# Exploring a minibinder interface on a LAGLIDADG homing endonuclease

The target is a LAGLIDADG homing endonuclease domain-containing protein from Actinomycetota. The site is a largely helical surface with a hydrophobic middle and charged edges.

Target sequence: MARRAGRLHVAGAMLYWAEGDKGSRNSARLTNSDPDLLVMFVRFLRTYFELPNEKLRVTCNLFADHLDRQVEIEQFWLDLLELPRTCLCKSSVNVYSKYSQKKRRNKLPYGTTRVGVNSTQVVQSIYGSIQEYGGFERPDWLD

Starting binder, a 65-residue minibinder with two helices: SSAEKRKKIKKEMKKLMYDLVKDIADDLYNDDDDDEEDDEKMDKKIDEFFEKLHKLKEEYLAASQ

Backbone model:
């Protein structure tokens, strides 16, 4: 296996298996609060699928106490991922959550962010890689 | 139960994947390259990851029968 290029491919496929959205066959999307994971996912997409920025979509998920910082938080994610604001979709704001109310002040200073691409070919390739690395013969484990 | 066993195994697999992903991310972020020793350590981590993953896969399949 190629050392550095192959490592990123393993990481991206395993990241998607662990944390990726498996509900769509037409979109590959990762939602997370961890900047390192989102950076890795974007690098994975750019490296193996040669996606131009115009194909990537970013959606920030914010809580009510983030609203006065919404533009700052959106720009944080865009800068981190090296994407222009044209990739930014309308942000989602959770005004009320019983669980989130108890913990939101200290838990997610930049909320969560979804990064994705609408491409059946990317989804199929990621699932194929998961099957290859995992050694499963049937894709039902992916769902 | 069988269903509880499978659920536990899935959690262990996810943790294993997350730990590997974070190790690789740390390696990619750190361009400081004493390359040969670091490369050998990472290759070993990846090999150990797949050994553990495949063992958990076998346990999962056995619990699914």
């Amino acid at each position: 296996m190629a050392r550095r290029a192959g490592r990123l491919h393993v990481a991206g496929a395993m990241l998607y298996w662990a944390e990726g959205d498996k509900g769509s066959r037409n979109s590959a999307r990762l939602t997370n609060s961890d900047p390192d994971l989102l950076v890795m996912f974007v690098r994975f997409l750019r490296t193996y699928f040669e996606l131009p920025n115009e194909k990537l979509r970013v959606t920030c998920n914010l809580f009510a106490d983030h609203l006065d910082r919404q533009v700052e938080i959106e720009q944080f994610w865009l800068d981190l991922l090296e994407l222009p604001r044209t990739c930014l979709c309308k942000s989602s704001v959770n005004v009320y959550s019983k669980y989130s109310q108890k913990k939101r002040r200290n838990k997610l200073p930049y909320g969560t962010t979804r990064v994705g691409v609408n491409s059946t070919q990317v989804v199929q390739s990621i699932y194929g890689s998961i099957q290859e690395y995992g050694g499963f013969e049937r894709p039902d484990w992916l769902d | 139960s069988s269903a509880e066993k499978r659920k536990k195994i899935k959690k262990e697999m996810k943790k294993l994947m997350y730990d590997l992903v974070k190790d690789i991310a740390d390696d990619l972020y750190n361009d400081d390259d004493d390359d040969e020793e670091d490369d050998e350590k990472m290759d070993k981590k990846i090999d150990e990851f797949f050994e553990k993953l495949h063992k958990l896969k076998e346990e999962y399949l056995a619990a699914s029968q």

In the starting model, binder helix 1 lay along the target's A11, M14, W17 and A18 and reached toward D34 and L37. Helix 2 met the target's R3, R4 and R7 at one end and V10, Y133 and F136 farther along.

Nothing was tested at the bench: all structures and binding effects here are model predictions. A script chose the mutations, building each variant on the current lead.

## 1. M42->E, F50->Y, H54->Y

These helix 2 mutations were predicted to diminish binding sharply. E42 still lay against target R7, and Y54 made no lasting contact. F50 had touched both V10 and Y133 on the target, but Y50 kept only Y133. Its added hydroxyl may suit that greasy spot poorly. The starting design remained the lead.

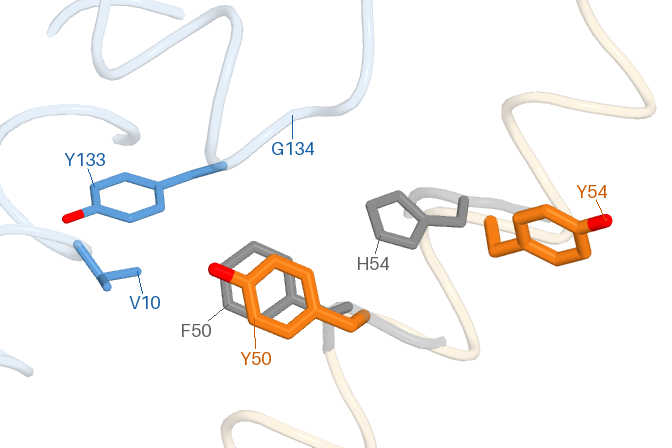
F50->Y and H54->Y near target V10, Y133 and G134, with old side chains gray, new ones orange and target residues blue. These views use one predicted model apiece and draw its polar contacts as dashes; some don't hold up in repeat predictions, and the text doesn't count them.

## 2. K14->D, K22->S, F50->D

The result was a large predicted loss, and the model could not place the binder reliably. Previously, K14 had rested on target A18, K22 had paired with target D34 and D36, and F50 had covered V10 and Y133. Removing positive charge near acids while putting a carboxylate on a hydrophobic patch could plausibly explain it.

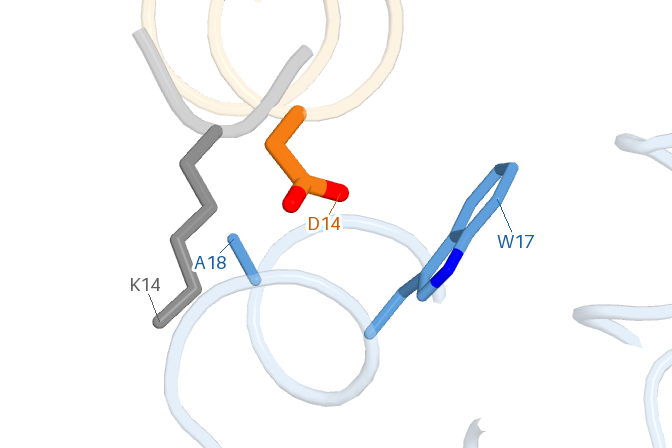
K14->D beside target W17 and A18.

## 3. K14->R, M17->Q, D39->Q

This variant was predicted to bind better and became the current lead. R14 kept the contact with target A18, and Q17, about as long as methionine, still lay across target M14, W17 and A18. On helix 2, Q39 gave up salt bridges to target R4 and R7 but retained a backbone hydrogen bond with R7 and leaned against it. These modest changes do not explain the gain.

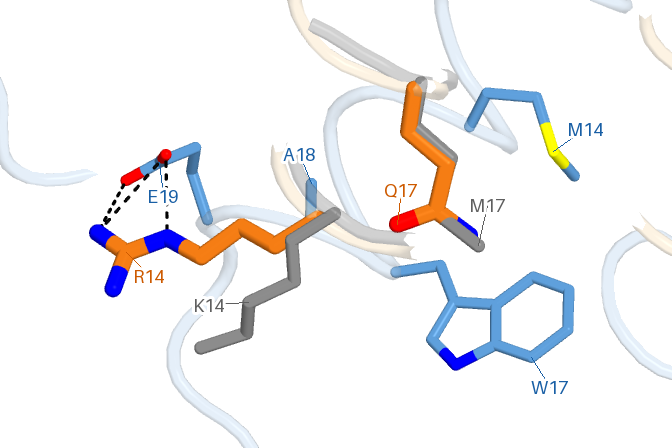
M17->Q and K14->R with target M14, W17, A18 and E19.

## 4. R6->M, Y18->K

The pair was predicted to boost binding, and both mutations were carried forward. Position 6 had no stable target contact before or after. Y18 had hydrogen-bonded to target D34 and touched L37, whereas K18 formed a salt bridge with target E19. Binder K22 picked up L37 while losing its bridge to D36. The new charge pair is a likely contributor, though it was not tested alone.

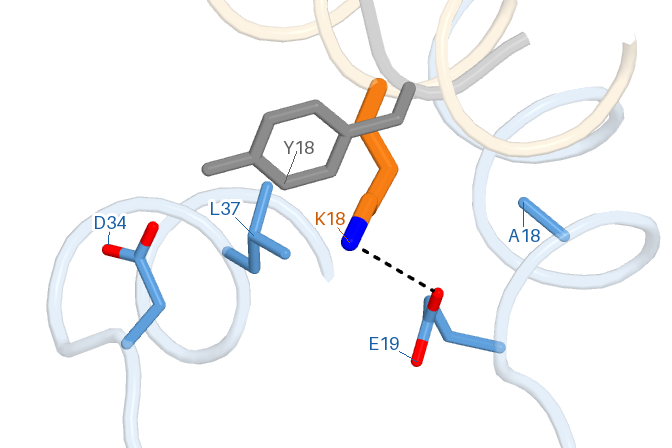
Y18->K among target A18, E19, D34 and L37.

## 5. D31->E, K57->R

Predicted binding was essentially unchanged, so the lead stayed. Loop position 31 only grazed target R4 with either acid. R57 kept the hydrogen bond to the backbone of target G134, dropped the one to G135, and rested on F136 instead of W141. Either long, basic side chain seemed acceptable here.

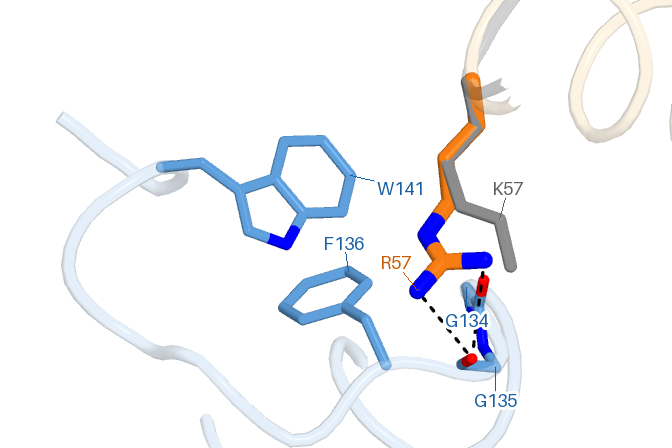
K57->R near target G134, G135, F136 and W141.

## 6. K22->Q, D27->Y, L53->M

A large predicted loss followed. Q22 lost both the salt bridge to target D34 and the contact with L37. Y27 touched target R7 but could not replace the aspartate's salt bridge. M53 stayed against target W17 as leucine had, so the neutralized charges on helix 1 are the more obvious suspects.

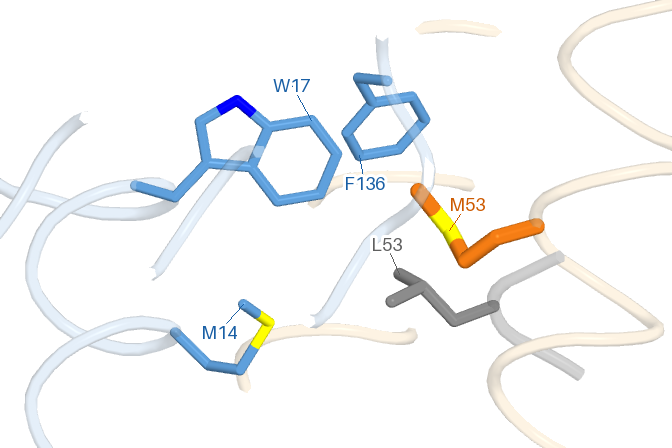
L53->M with target M14, W17 and F136.

## 7. I24->L, D31->V, Y60->I

The variant was predicted to bind far worse. L24 kept the contacts with target R7 and A11, and V31 made a backbone hydrogen bond with target R4. However, I60 lost the tyrosine's contact with target W141, perhaps for lack of reach. The binder's V21 also parted from target M14, and its D27 lost the bridge to R7.

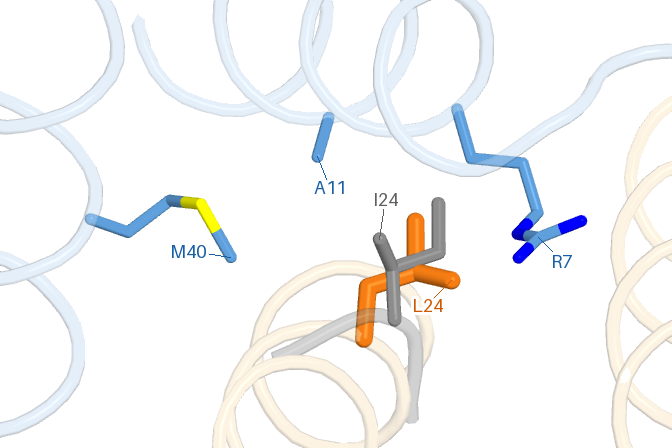
I24->L beside target R7, A11 and M40.

## 8. I24->V, F49->A, Y60->W

Together these were predicted to diminish binding greatly. V24 still reached target R7 and A11, but A49 lost the contact that phenylalanine had made with target M14. W60 settled on target D140 instead of W141. Shrinking side chains in the hydrophobic middle probably left it less well filled.

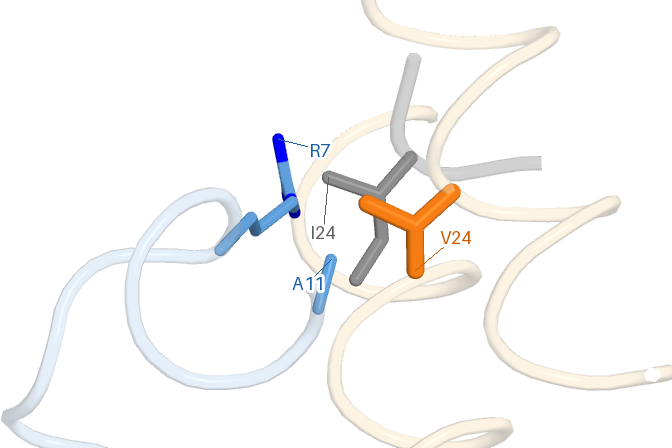
I24->V beside target R7 and A11.

## 9. K10->L, F49->W, L61->W

The model predicted a steep loss. K10 had brushed target W141 and D143, while L10 made no persistent contact. W49 stayed on target M14, and position 61 remained unengaged. The contacts offer no clear explanation, although binder K22 and L28 lost their respective holds on target L37 and R43.

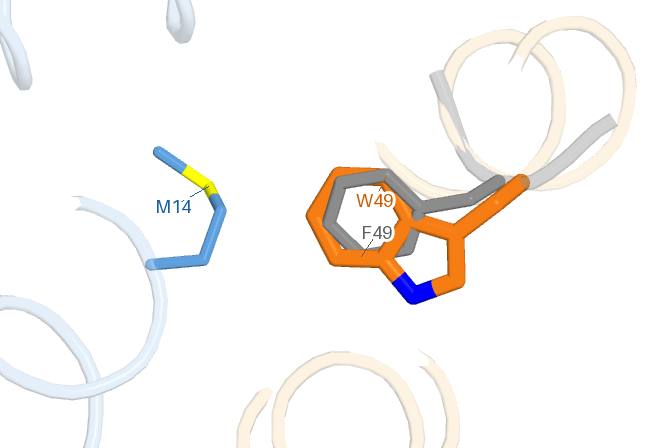
F49->W next to target M14.

## 10. D31->E, D47->F, F50->H

This combination was predicted to bind much worse. E31 still only skimmed target R4, and F47 lost a faint contact with target M1. H50 kept target Y133 but let go of V10, as tyrosine had. That repeated pattern suggests V10 prefers a fully nonpolar ring.

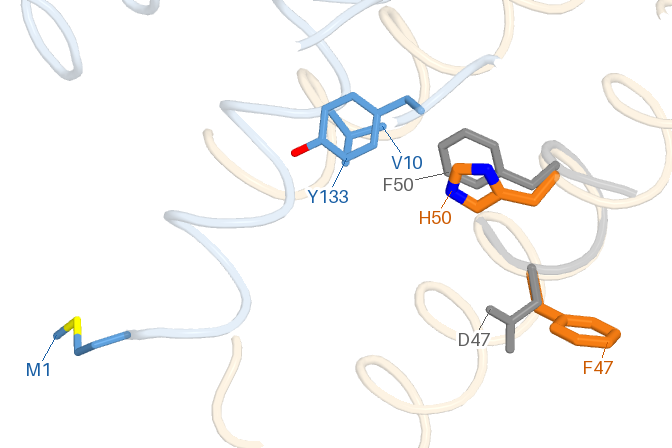
F50->H and D47->F with target M1, V10 and Y133.

## 11. M13->E, Q17->K, F50->Y

These mutations gave a large predicted loss. M13 had nestled against target W17 and W141, whereas E13 hardly reached W17. K17 no longer touched target M14, and Y50 reached target R138 but again missed V10. Each mutation thus gave up some hydrophobic contact in favor of a more polar group.

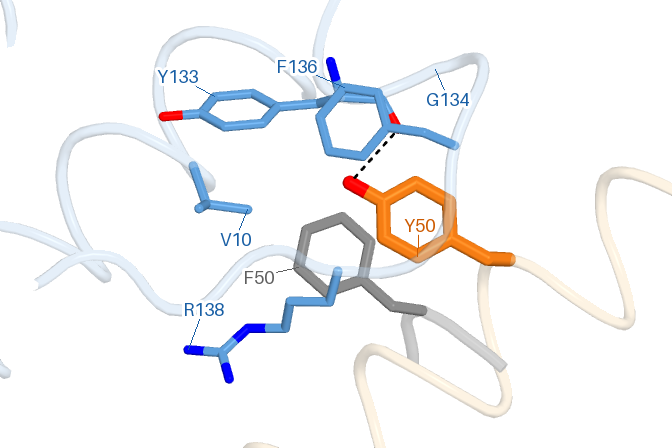
F50->Y among target V10, Y133, G134, F136 and R138.

## 12. Y29->K, L53->E, H54->E

This set brought a predicted gain and became the current lead. L53 had touched target W17; E53 kept that contact, added W141 and hydrogen-bonded to it. Glutamate can lay its methylenes against a ring while its carboxylate accepts a bond from an indole NH, which may suit this tryptophan pair.

K29 and E54 made no lasting contacts, giving up a light touch on target R43 and a contact with G134, respectively. Meanwhile, binder K10 settled against W141 and hydrogen-bonded to the backbone of target D140 and W141.

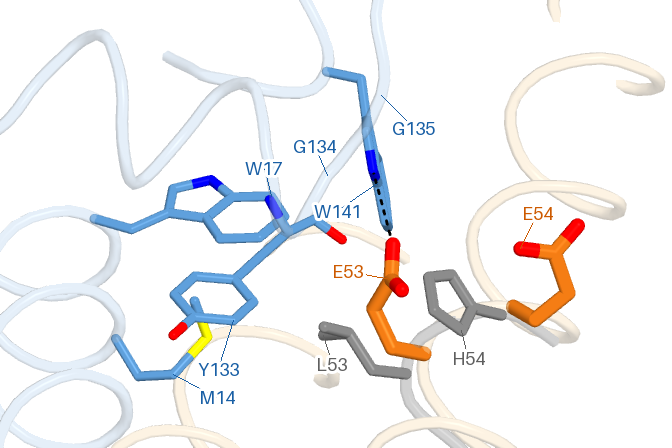
L53->E and H54->E near target W17, Y133, G134 and W141.

## 13. Q17->E, D33->I, S64->W

Predicted binding fell sharply, and the binder shifted position. E17 retained only W17 of the target patch that glutamine had covered. In the binder's loop, I33 traded a salt bridge with target R4 for a backbone hydrogen bond with R7, and W64 lost serine's hydrogen bond to target R138. Binder K10 also detached from D140 and W141. Losing polar anchors at both ends may have let the binder slide.

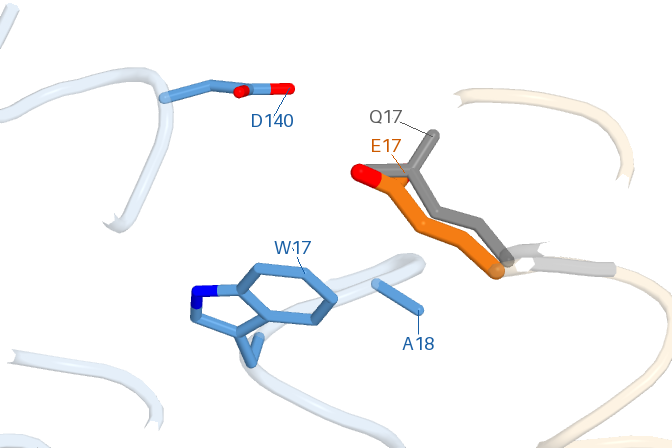
Q17->E near target W17, A18 and D140, with the old binder laid onto the new pose.

## 14. K18->H, L56->E

The pair was predicted to diminish binding substantially. H18 only grazed target E19 and L37, and the salt bridge to E19 disappeared. Histidine is shorter than lysine and mostly neutral, making it a plausibly poorer partner for that acid. Position 56 stayed at the fringe of target W141, although binder K10 lost hydrogen bonds to the backbone of W141 and D143.

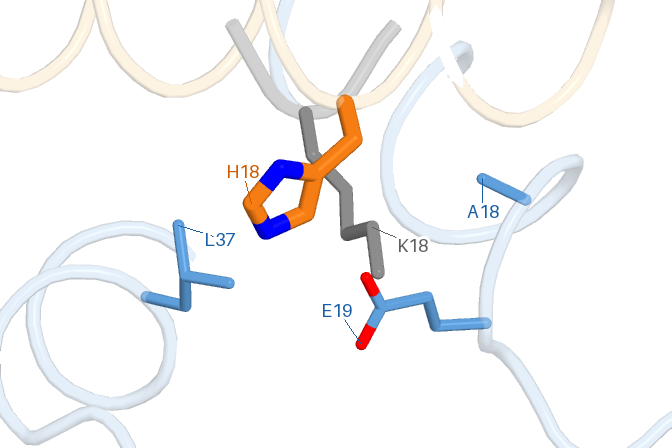
K18->H with target A18, E19 and L37.

## 15. I24->L, E53->L, K57->R

This variant was predicted to bind worse. L24 missed target V10, which isoleucine touched in the current lead. Restoring L53 kept target W17 but removed the contact and hydrogen bond with W141. R57 moved onto target G135 and F136, giving up G134, W141 and a salt bridge with E137. Because arginine had been tolerated in an earlier lead, positions 24 and 53 seem likelier causes.

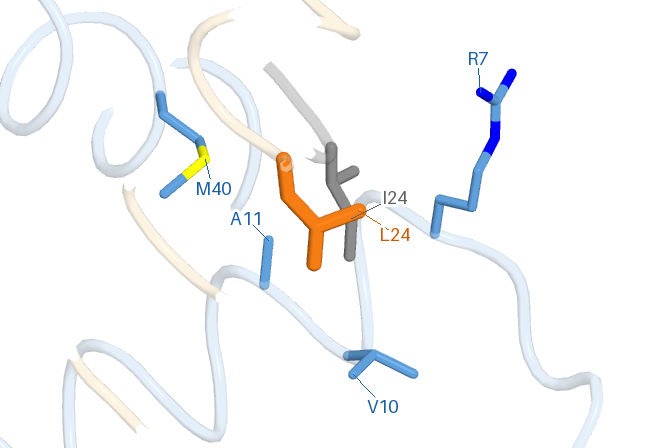
I24->L among target R7, V10, A11 and M40.

## 16. R14->M, Q17->F, A25->S

The outcome was a large predicted loss. Binder M14 kept target A18, F17 traded A18 for target L142, and S25 moved against target M40. Binder M13 lost target W17, and K10 lost bonds to the backbone of D140 and D143. The bulky ring may have disturbed its neighbors, so extra hydrophobicity was no guarantee of a better fit.

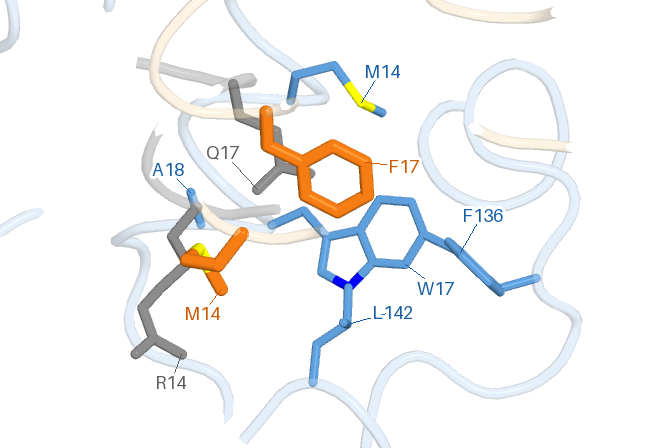
Q17->F and R14->M near target M14, W17, A18 and L142.

## 17. Q17->G, E53->Q, Y60->F

With these mutations, the binder was predicted to bind far worse. G17, lacking a side chain, left the target's M14, W17 and A18 patch almost uncovered. Q53 lost target W141 and only brushed W17. F60 stayed on W141 but, without a hydroxyl, lost the hydrogen bond to target D140. Glycine may also have destabilized helix 1.

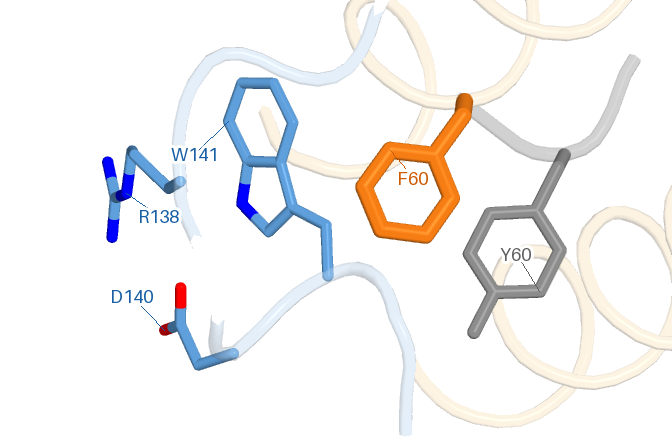
Y60->F beside target R138, D140 and W141.

## 18. I9->V, R14->Y, Y60->R

A large predicted loss resulted. Y14 added a hydrogen bond to target E19, but the shorter V9 no longer reached target W141. R60 kept W141 while losing D140, despite its complementary charge. Binder K10 also lost its bonds to the target backbone there, suggesting that this cluster depends on precise fit.

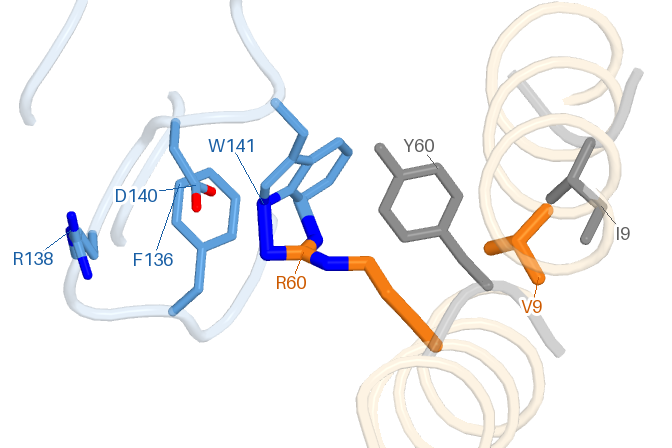
Y60->R and I9->V near target F136, R138, D140 and W141.

## What this target wants from a binder

The best design was variant 12, carrying R6->M, K14->R, M17->Q, Y18->K, Y29->K, D39->Q, L53->E and H54->E. It was predicted to bind far better than the start, with a confidently modelled interface.

Final sequence: SSAEKMKKIKKEMRKLQKDLVKDIADDLKNDDDDDEEDQEKMDKKIDEFFEKEEKLKEEYLAASQ

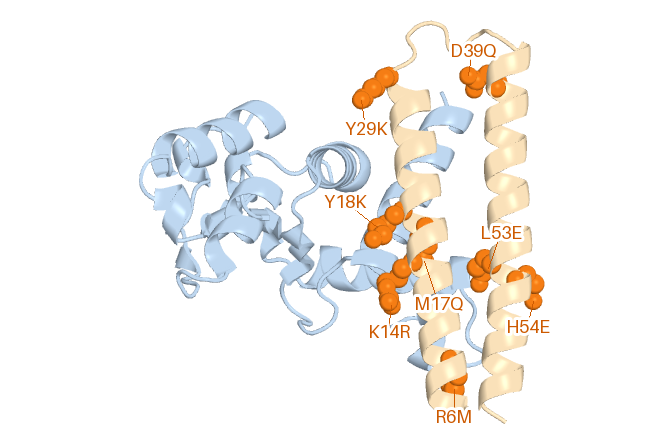
The final complex, with the target pale blue, the binder pale orange and side chains that differ from the start as orange spheres.

Because mutations always came in groups, preferences at individual positions remain inferences. The predictions favor a closely fitted hydrophobic middle: binder V21 and I24 around target A11, F49 on target M14, and F50 across V10 and Y133. At binder position 17, they favor a medium-length, neutral side chain such as glutamine.

Around target W141, the predictions favor a mix of nonpolar contact and hydrogen bonding. Binder I9 and M13 supplied the former, while E53 bonded to W141, Y60 to D140, and K10 and K57 to the nearby target backbone.

At the edges, they favor complementary charges: binder K18 and K22 for target E19 and D34, and binder D27, D33 and D43 for the target's R3, R4 and R7 cluster. Position 39 could give up its charge, but variants that neutralized 18, 22, 27 or 33 fared poorly. The predictions also argue against polar replacements for F50, resizing F49, replacing I24 or Y60, and putting a charge, a bulky ring or glycine at position 17.